# Mutating a nanobody against Cas6

The nanobody covers a surface of the CRISPR-associated endoribonuclease Cas6 built mostly of β-strands and adjoining loops, where hydrophobic side chains lie among charged ones.

Target sequence: MRFSVTYDVTGPAELPIDYRAGFVSLIKTALDKARSATSQSIDTAPLSFAIRFDRRPIIKDKKIIIGSNVRLYVSSASLMLGTLLYNSLLSIKEFPIYDTQIANPLVSHIKEEQLKRDCVIFATLSPIVIRHYQKRDQHVLPNEEGFTESFQNALSEEWALHNGDRLEDYGRISFEILKFKKVVMTHYGGLVLGFTGVLRMDAAPHVLKFFYQAGIGYRRSNGFGFVEVDVQ

Starting nanobody: EVQLAESGGGLVEPGGSLRLSCAASGRITVVYDMGWGRQAPGKQRELVATIEFFGFTSYVDSVKGRFTISRDNAKNTVYLQMNSLKPEDTAVYYCNAFERINAFYYTDSWGQGTQVTVSS

Predicted structure:
């Protein structure tokens, strides 16, 4: 299930560069409002999101100057979780994000592409974060040693976390990073290294659908790994 | 790198209509916001309409209700329907592709422009 929430910015139009943490608080609040119907935690939720500001944000003194609107894109591999988040986010009429405020949610459904083939090209809406498969405190980029193993490990861990079985039992998975750009981000006071770009994945259609809906890589519920189907 | 080609400009009387088209020669993915800017003689270029991959639009006040931006992602094409044209709409109109890398980093691509002239 995929949807967007458009907010008005009703406070100061300024955020710290560590802004994702504020939107994680929003998602946690929405999940807490829904917990009467689910025991799902944000850390184990099969979801990803992306944050969009008005065009051409200005960076000044470790802050971003934003416009009058913020859009949140949300994707869930669980229909139940996606529906609960949809309703909970709609019910939160205003919310503080650091020293600013967002209000007046307008929620819209996003059409999902049908994945019927064993191959898909994805483009990132939010950066993909991959931890090195051995040096677990380090991030790895597509042009660095150990990336292929690290990416495959990330897919296997994500699948097992949300599906309870082994990804390898559903056939071979392969991928190719077609293009990428390095992204350095501040998140909870630390540096997060990731990438945006275009990637090909080859797998069974239901495996591709899971990664399409849940997102790809680490920290997906923190605003990373949201992907969309590129034209095949 | 995305290359942009505008068409559909011309001369029109006040109150008339034009439809601008922008064909992209590169792959336009979900990371691209598309738009139209205009530059009148002696003025700075201004964005007048934008559209996201998922169809969300934004307009400057001077064109709201008169201009409509649309996007055909399958055809790699963006349109600007301009109705109720006024002499102050006279400008060179440019297609824009805004590639987001993240919230802080982006690149712009602009087309060569198409002239729109509104006069009797």
């Amino acid at each position: 299930m995929r949807f967007s929430v458009t907010y008005d910015v009703t406070g100061p139009a300024e955020l710290p560069i560590d802004y994702r943490a504020g939107f994680v608080s929003l998602i946690k609040t929405a999940l807490d409002k829904a917990r009467s119907a689910t025991s799902q935690s944000i850390d184990t939720a099969p979801l990803s999101f992306a944050i969009r500001f008005d065009r051409r944000p200005i960076i000044k003194d470790k802050k971003i100057i934003i416009g009058s609107n913020v859009r949140l894109y949300v994707s869930s591999a669980s229909l139940m979780l996606g529906t609960l988040l949809y309703n909970s986010l709609l019910s939160i009429k205003e919310f503080p994000i650091y020293d600013t405020q967002i209000a007046n949610p307008l929620v819209s459904h996003i059409k999902e592409e049908q994945l019927k083939r064993d191959c898909v090209i994805f483009a990132t809406l939010s950066p993909i974060v991959i931890r090195h498969y051995q040096k677990r405190d380090q991030h790895v980029l597509p042009n660095e040693e150990g990336f292929t193993e690290s990416f495959q490990n990330a897919l296997s861990e994500e699948w097992a976390l949300h599906n309870g079985d082994r990804l390898e039992d559903y056939g071979r998975i392969s991928f190719e990073i077609l293009k990428f750009k390095k992204v350095v981000m501040t998140h909870y006071g630390g540096l997060v290294l990731g990438f945006t770009g275009v990637l090909r994945m080859d797998a069974a259609p239901h495996v591709l659908k899971f990664f399409y809906q849940a997102g790809i890589g680490y920290r997906r519920s923190n605003g990373f790994g949201f992907v969309e189907v590129d034209v095949q | 790198e995305v290359q942009l080609a505008e068409s559909g400009g011309g001369l029109v009387e006040p109150g008339g209509s034009l439809r601008l088209s922008c064909a992209a020669s590169g792959r336009i993915t979900v990371v691209y916001d598309m738009g139209w800017g205009r530059q009148a003689p002696g003025k700075q270029r201004e964005l007048v309409a934008t559209i996201e991959f998922f169809g969300f639009t934004s307009y400057v006040d001077s064109v709201k209700g008169r201009f409509t931006i649309s996007r055909d992602n399958a055809k790699n094409t963006v349109y600007l329907q301009m109705n109720s044209l006024k002499p102050e709409d006279t400008a060179v109109y440019y297609c824009n592709a805004f590639e987001r890398i993240n919230a802080f980093y982006y690149t712009d691509s602009w087309g060569q422009g198409t002239q729109v002239t509104v006069s009797s």

Residues are numbered sequentially along each chain, not by an antibody scheme. All structures and binding effects here are computed and await experimental testing. Each step mutates the template, meaning the best design so far.

## Step 1: F54H

Binder F54, in CDR2, rests against target Y73, I110 and E228. Predicted binding with F54H worsens, so the template stays.

Histidine keeps Y73 and hydrogen-bonds to E228, but loses I110. The new bond probably does not repay the loss of hydrophobic contact.

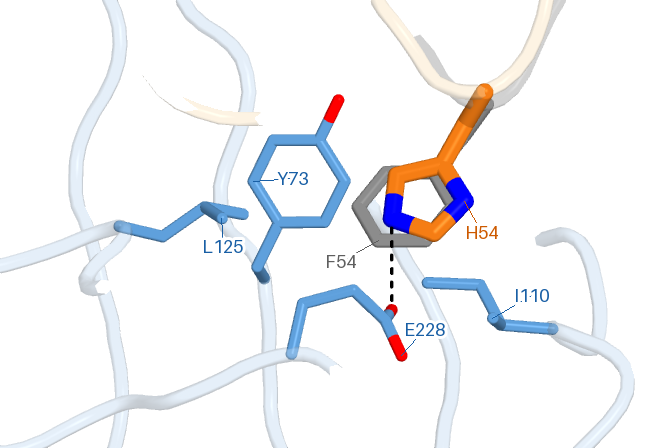
F54H, with the old side chain in gray, the new in orange, and target Y73, I110, L125 and E228 in blue. Here and below, any dashes link polar atoms that lie close in one sampled model; the text counts only contacts that most of the models share.

## Step 2: F54Y

The same phenylalanine, lying on target Y73, I110 and E228, now becomes tyrosine. The modelled hold on the target is tighter, and F54Y enters the template.

Tyrosine keeps those contacts, reaches target L125, and hydrogen-bonds to target R2 and E228. Unlike histidine, it appears to add polar bonding without giving up packing.

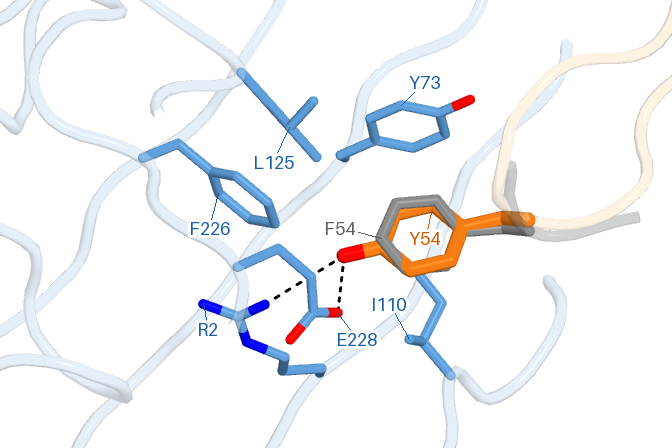
F54Y among target R2, Y73, I110, L125, F226 and E228.

## Step 3: F104V

Binder F104, in CDR3, sits on target I17, I59 and I64. In simulations, the F104V variant is predicted to bind about as favorably as the template, which is retained.

Valine still meets I59 and I64 and exchanges I17 for target Y19. This isoleucine patch seems to accept a smaller hydrophobic partner.

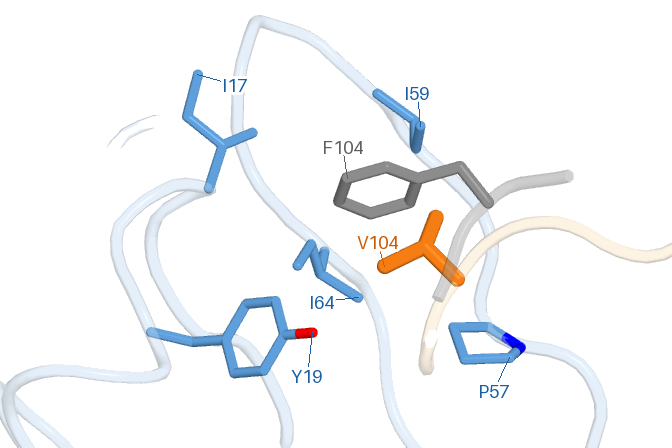
F104V beside target I17, Y19, I59 and I64.

## Step 4: G26N, Y32R and Y54H

In the binder's CDR1, G26 grazes target Q232 and Y32 grazes target K179. Binder Y54 packs around target Y73 and bonds to R2 and E228. The predicted consequence of these mutations is greatly weakened binding, and none is kept.

The nanobody shifts, and neither N26 nor R32 finds a lasting partner. H54 touches target Y73 and I110 without tyrosine's hydrogen bonds. Step 1 makes histidine a suspect, although its share cannot be separated here.

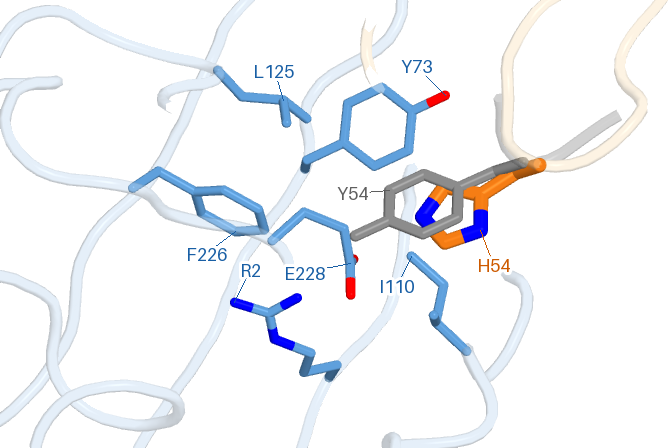
Y54H with target R2, Y73, I110 and E228.

## Step 5: V30Y, Y54E and R100V

Binder V30 lies against target A123, E228 and D230, Y54 occupies the site by target Y73 and E228, and R100 presses on target R52. Given these mutations, the binder is expected to bind far worse, so the template stands.

The model cannot place this variant reliably, leaving no contacts to interpret. Glutamate at 54 would remove a ring and bring negative charge near target E228, a plausible but unproven cause.

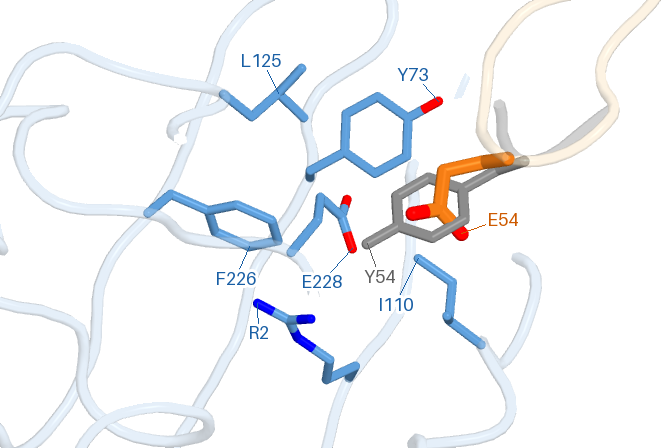
Y54E with target R2, Y73, L125 and E228.

## Step 6: R100Y

Binder R100, in CDR3, contacts target R52, putting two positive charges close together. Computed binding with R100Y holds about level, and the mutation is not adopted.

Tyrosine lies on R52 without that repulsion. Nearby, binder A103 gains contacts with target Y19 and I64, while I101 leaves target K181 and F104 leaves target I64. Gains and losses may cancel.

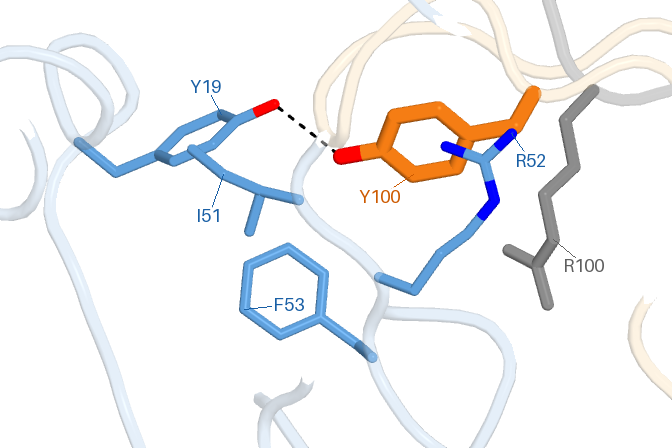
R100Y near target Y19, I51, R52 and F53.

## Step 7: V30R and V31P

Binder V30 contacts target A123, E228 and D230, while V31 skims target A123, K179, G197 and V198. The predicted effect is a looser hold, and both valines stay.

R30 makes a backbone hydrogen bond with target D230 and rests on V231, while P31 meets target L125 and E228. Losing valine's fit against A123 may be costly, or proline may constrain CDR1 unfavorably.

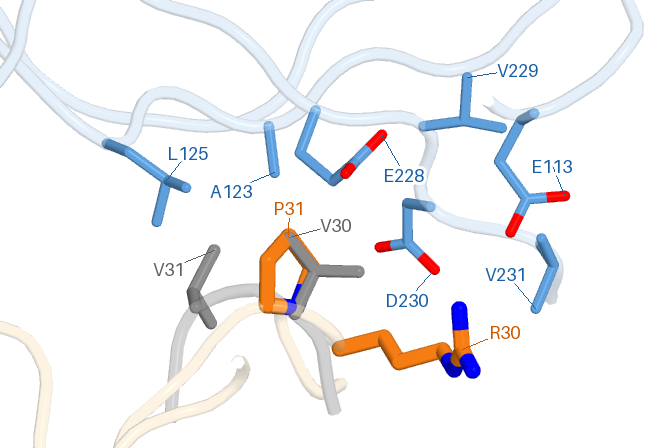
V30R and V31P with target A123, L125, E228, D230 and V231.

## Step 8: S58V and R100G

Binder S58 brushes target D54 and R55, and R100 leans on target R52. The variant is predicted to bind less favorably than the template and is set aside.

V58 lightly touches target N69, and G100 makes a backbone hydrogen bond with R52. The nanobody moves, and binder E52 and Y54 lose their bonds to target R71 and R2, respectively. Glycine removes repulsion but also packing, which may matter, though V58 could contribute too.

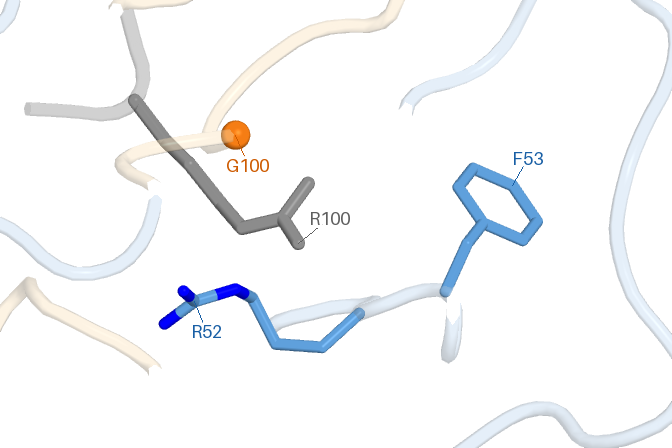
R100G beside target R52 and F53.

## Step 9: I28Y and Y54N

Binder I28 rests on target D230, while Y54 engages target R2, Y73, I110, L125 and E228. The computed consequence is much weaker binding, leaving the template unchanged.

Y28 lies on target L178 and V198 instead. N54 touches and hydrogen-bonds to Y73 alone. As with histidine, a smaller polar residue seems unable to fill this site, although I28Y may share responsibility.

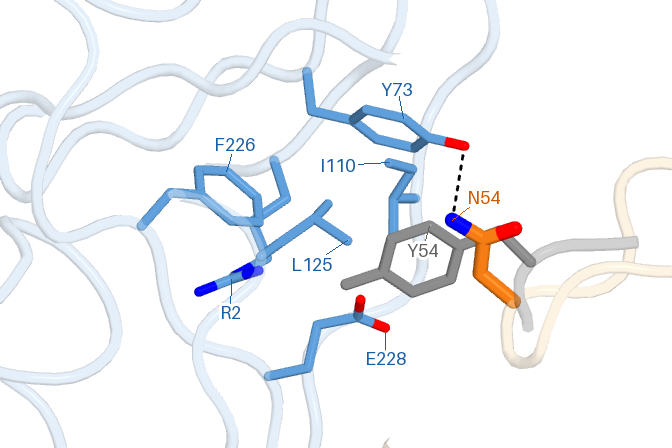
Y54N among target R2, Y73, I110, L125 and E228.

## Step 10: S58G and N102D

Binder S58 has only glancing contact with target D54 and R55, and N102 sits on target V183. With this pair, the binder is predicted to bind better, and both mutations join the template.

G58 grazes D54, and D102 stays on V183. Binder F56 gains target R52 and R27 bonds to the backbone of target V231, while E52 loses its salt bridge to target R71. The mutated residues' own contacts do not explain the gain, but glycine may let CDR2 settle differently.

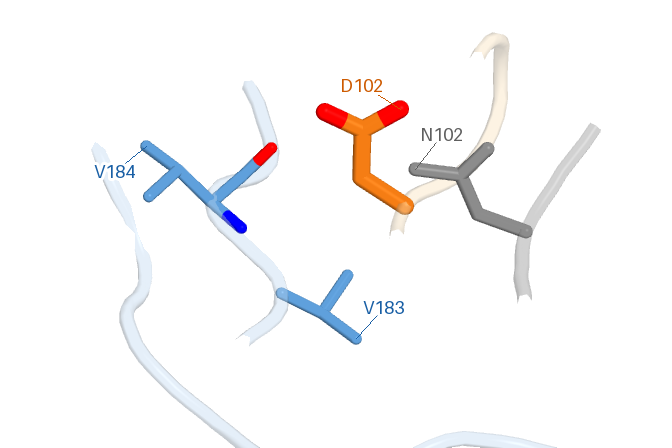
N102D beside target V183 and V184.

## Step 11: E52D, R100Y and D102S

Binder E52 touches and hydrogen-bonds to target Y73, R100 adjoins target R52, and D102 rests on target V183. Predicted binding with these mutations improves, and all are carried forward.

The shorter D52 keeps the hydrogen bond, Y100 packs against R52, and S102 only skims V183. Binder F98 regains target R56, while Y54 loses its bond to target R2. Relief of repulsion may help, but R100Y alone makes little difference in step 6, so the gain probably involves the other mutations or the changed template.

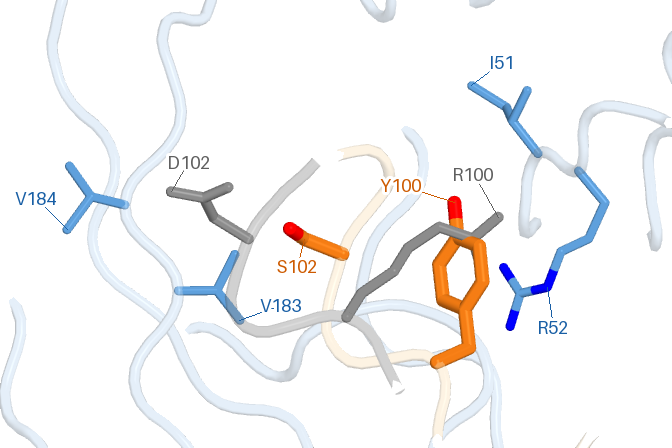
R100Y and D102S with target I51, R52, V183 and V184.

## Step 12: Y32G and F104W

Binder Y32 just reaches target K179, and F104 covers target I17, I59 and I64. The modelled hold is neither clearly tighter nor looser, so the template remains.

G32 has no stable contact, and W104 covers the same isoleucines. CDR1 trades some contacts for others. Together with step 3, this suggests that position 104 tolerates hydrophobic residues of quite different sizes.

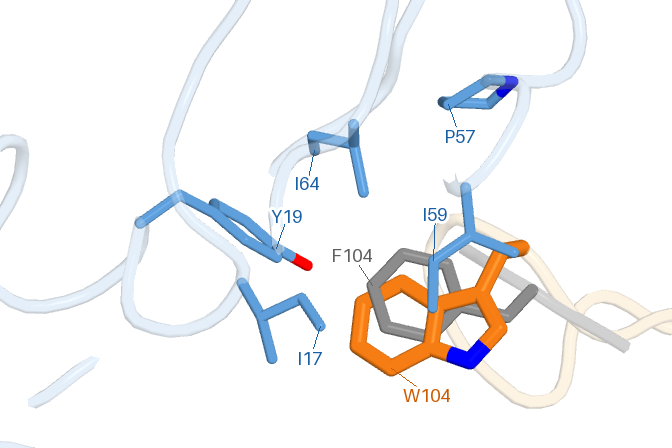
F104W against target I17, Y19, I59 and I64.

## Step 13: V30H, G58Q and Y100F

Binder V30 fits against target A123 and E228, G58 brushes target D54, and Y100 lies on target R52. In simulations, this variant is predicted to bind far less favorably than the template, and it is dropped.

The nanobody repositions. H30 hydrogen-bonds along target D230 to Q232, Q58 makes only faint contacts, and F100 leaves R52 for target Y19, F53 and P57. New bonds apparently fail to compensate for the displaced packing, but no single mutation can be blamed.

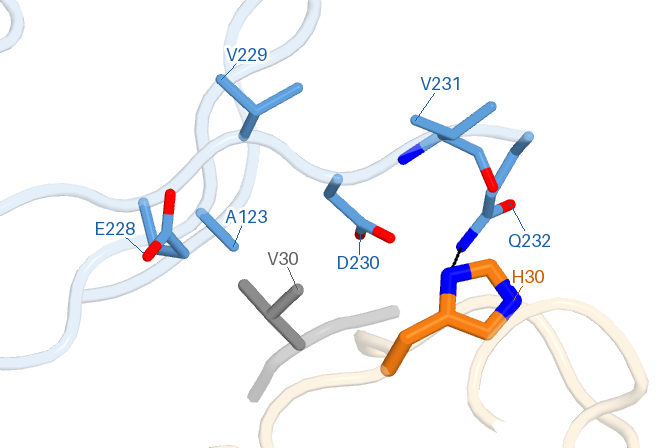
V30H with target A123, E228, D230, V231 and Q232.

## Step 14: Y32L, F53Y and Y106I

Binder Y32 grazes target K179, F53 rests on target E228, and Y106 lies against target R56. The predicted consequence is weakened binding, and the template is kept.

L32 makes no persistent contact, and Y53 scarcely reaches E228. I106 still meets R56, but binder F98 no longer does. Reduced aromatic packing around R56 and E228 is a possible cause.

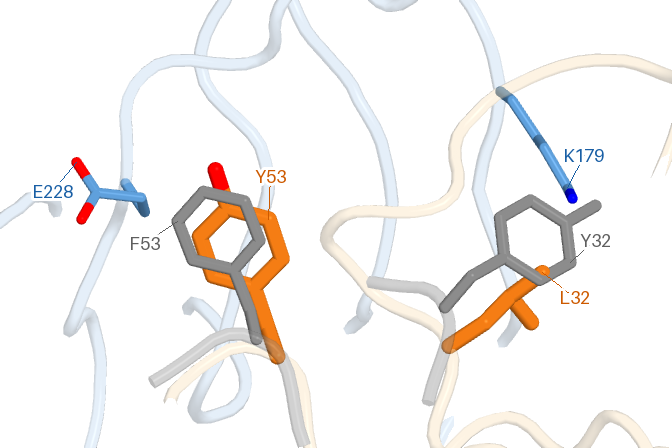
F53Y and Y32L with target K179 and E228.

## The resulting design: E52D, F54Y, S58G, R100Y and N102S

The best design comes from step 11. It is predicted to bind far better than the starting nanobody, with a confidently modelled interface.

Final sequence: EVQLAESGGGLVEPGGSLRLSCAASGRITVVYDMGWGRQAPGKQRELVATIDFYGFTGYVDSVKGRFTISRDNAKNTVYLQMNSLKPEDTAVYYCNAFEYISAFYYTDSWGQGTQVTVSS

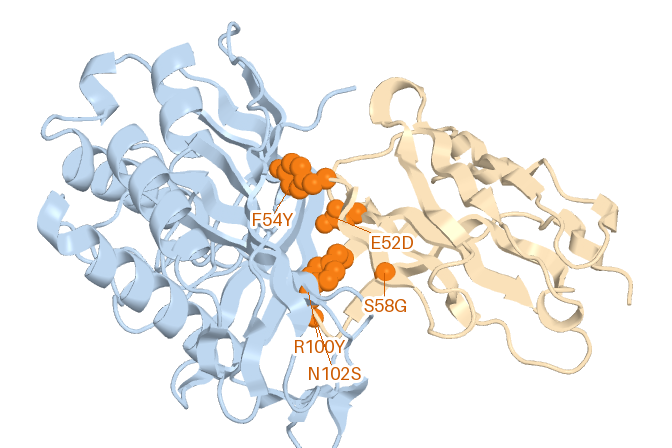
The final complex, with Cas6 in pale blue, the nanobody in pale orange, and side chains that differ from the start as orange spheres.

## What Cas6 wants from a binder

The predictions most clearly favor tyrosine at binder position 54, packed against target Y73, I110, L125 and F226 and hydrogen-bonded to E228. Nearby, binder F56 spreads over the surface around target R52 and R71, and D52 bonds to target Y73.

In CDR3, the favored design places an uncharged ring at 100 against target R52 and surrounds target R56 with aromatic F98 and Y106 and acidic D108. Binder E99 pairs with target K179, and a hydrophobic residue at 104 covers the isoleucine patch. Valine at binder 30 and glycine at 58 are also favored, though only on evidence from combined mutations.

The predictions argue against smaller polar or acidic residues at 54 and, more tentatively, against bulky ones at 30 or 58. On this surface, hydrogen bonds appear most useful when the packing around them is preserved.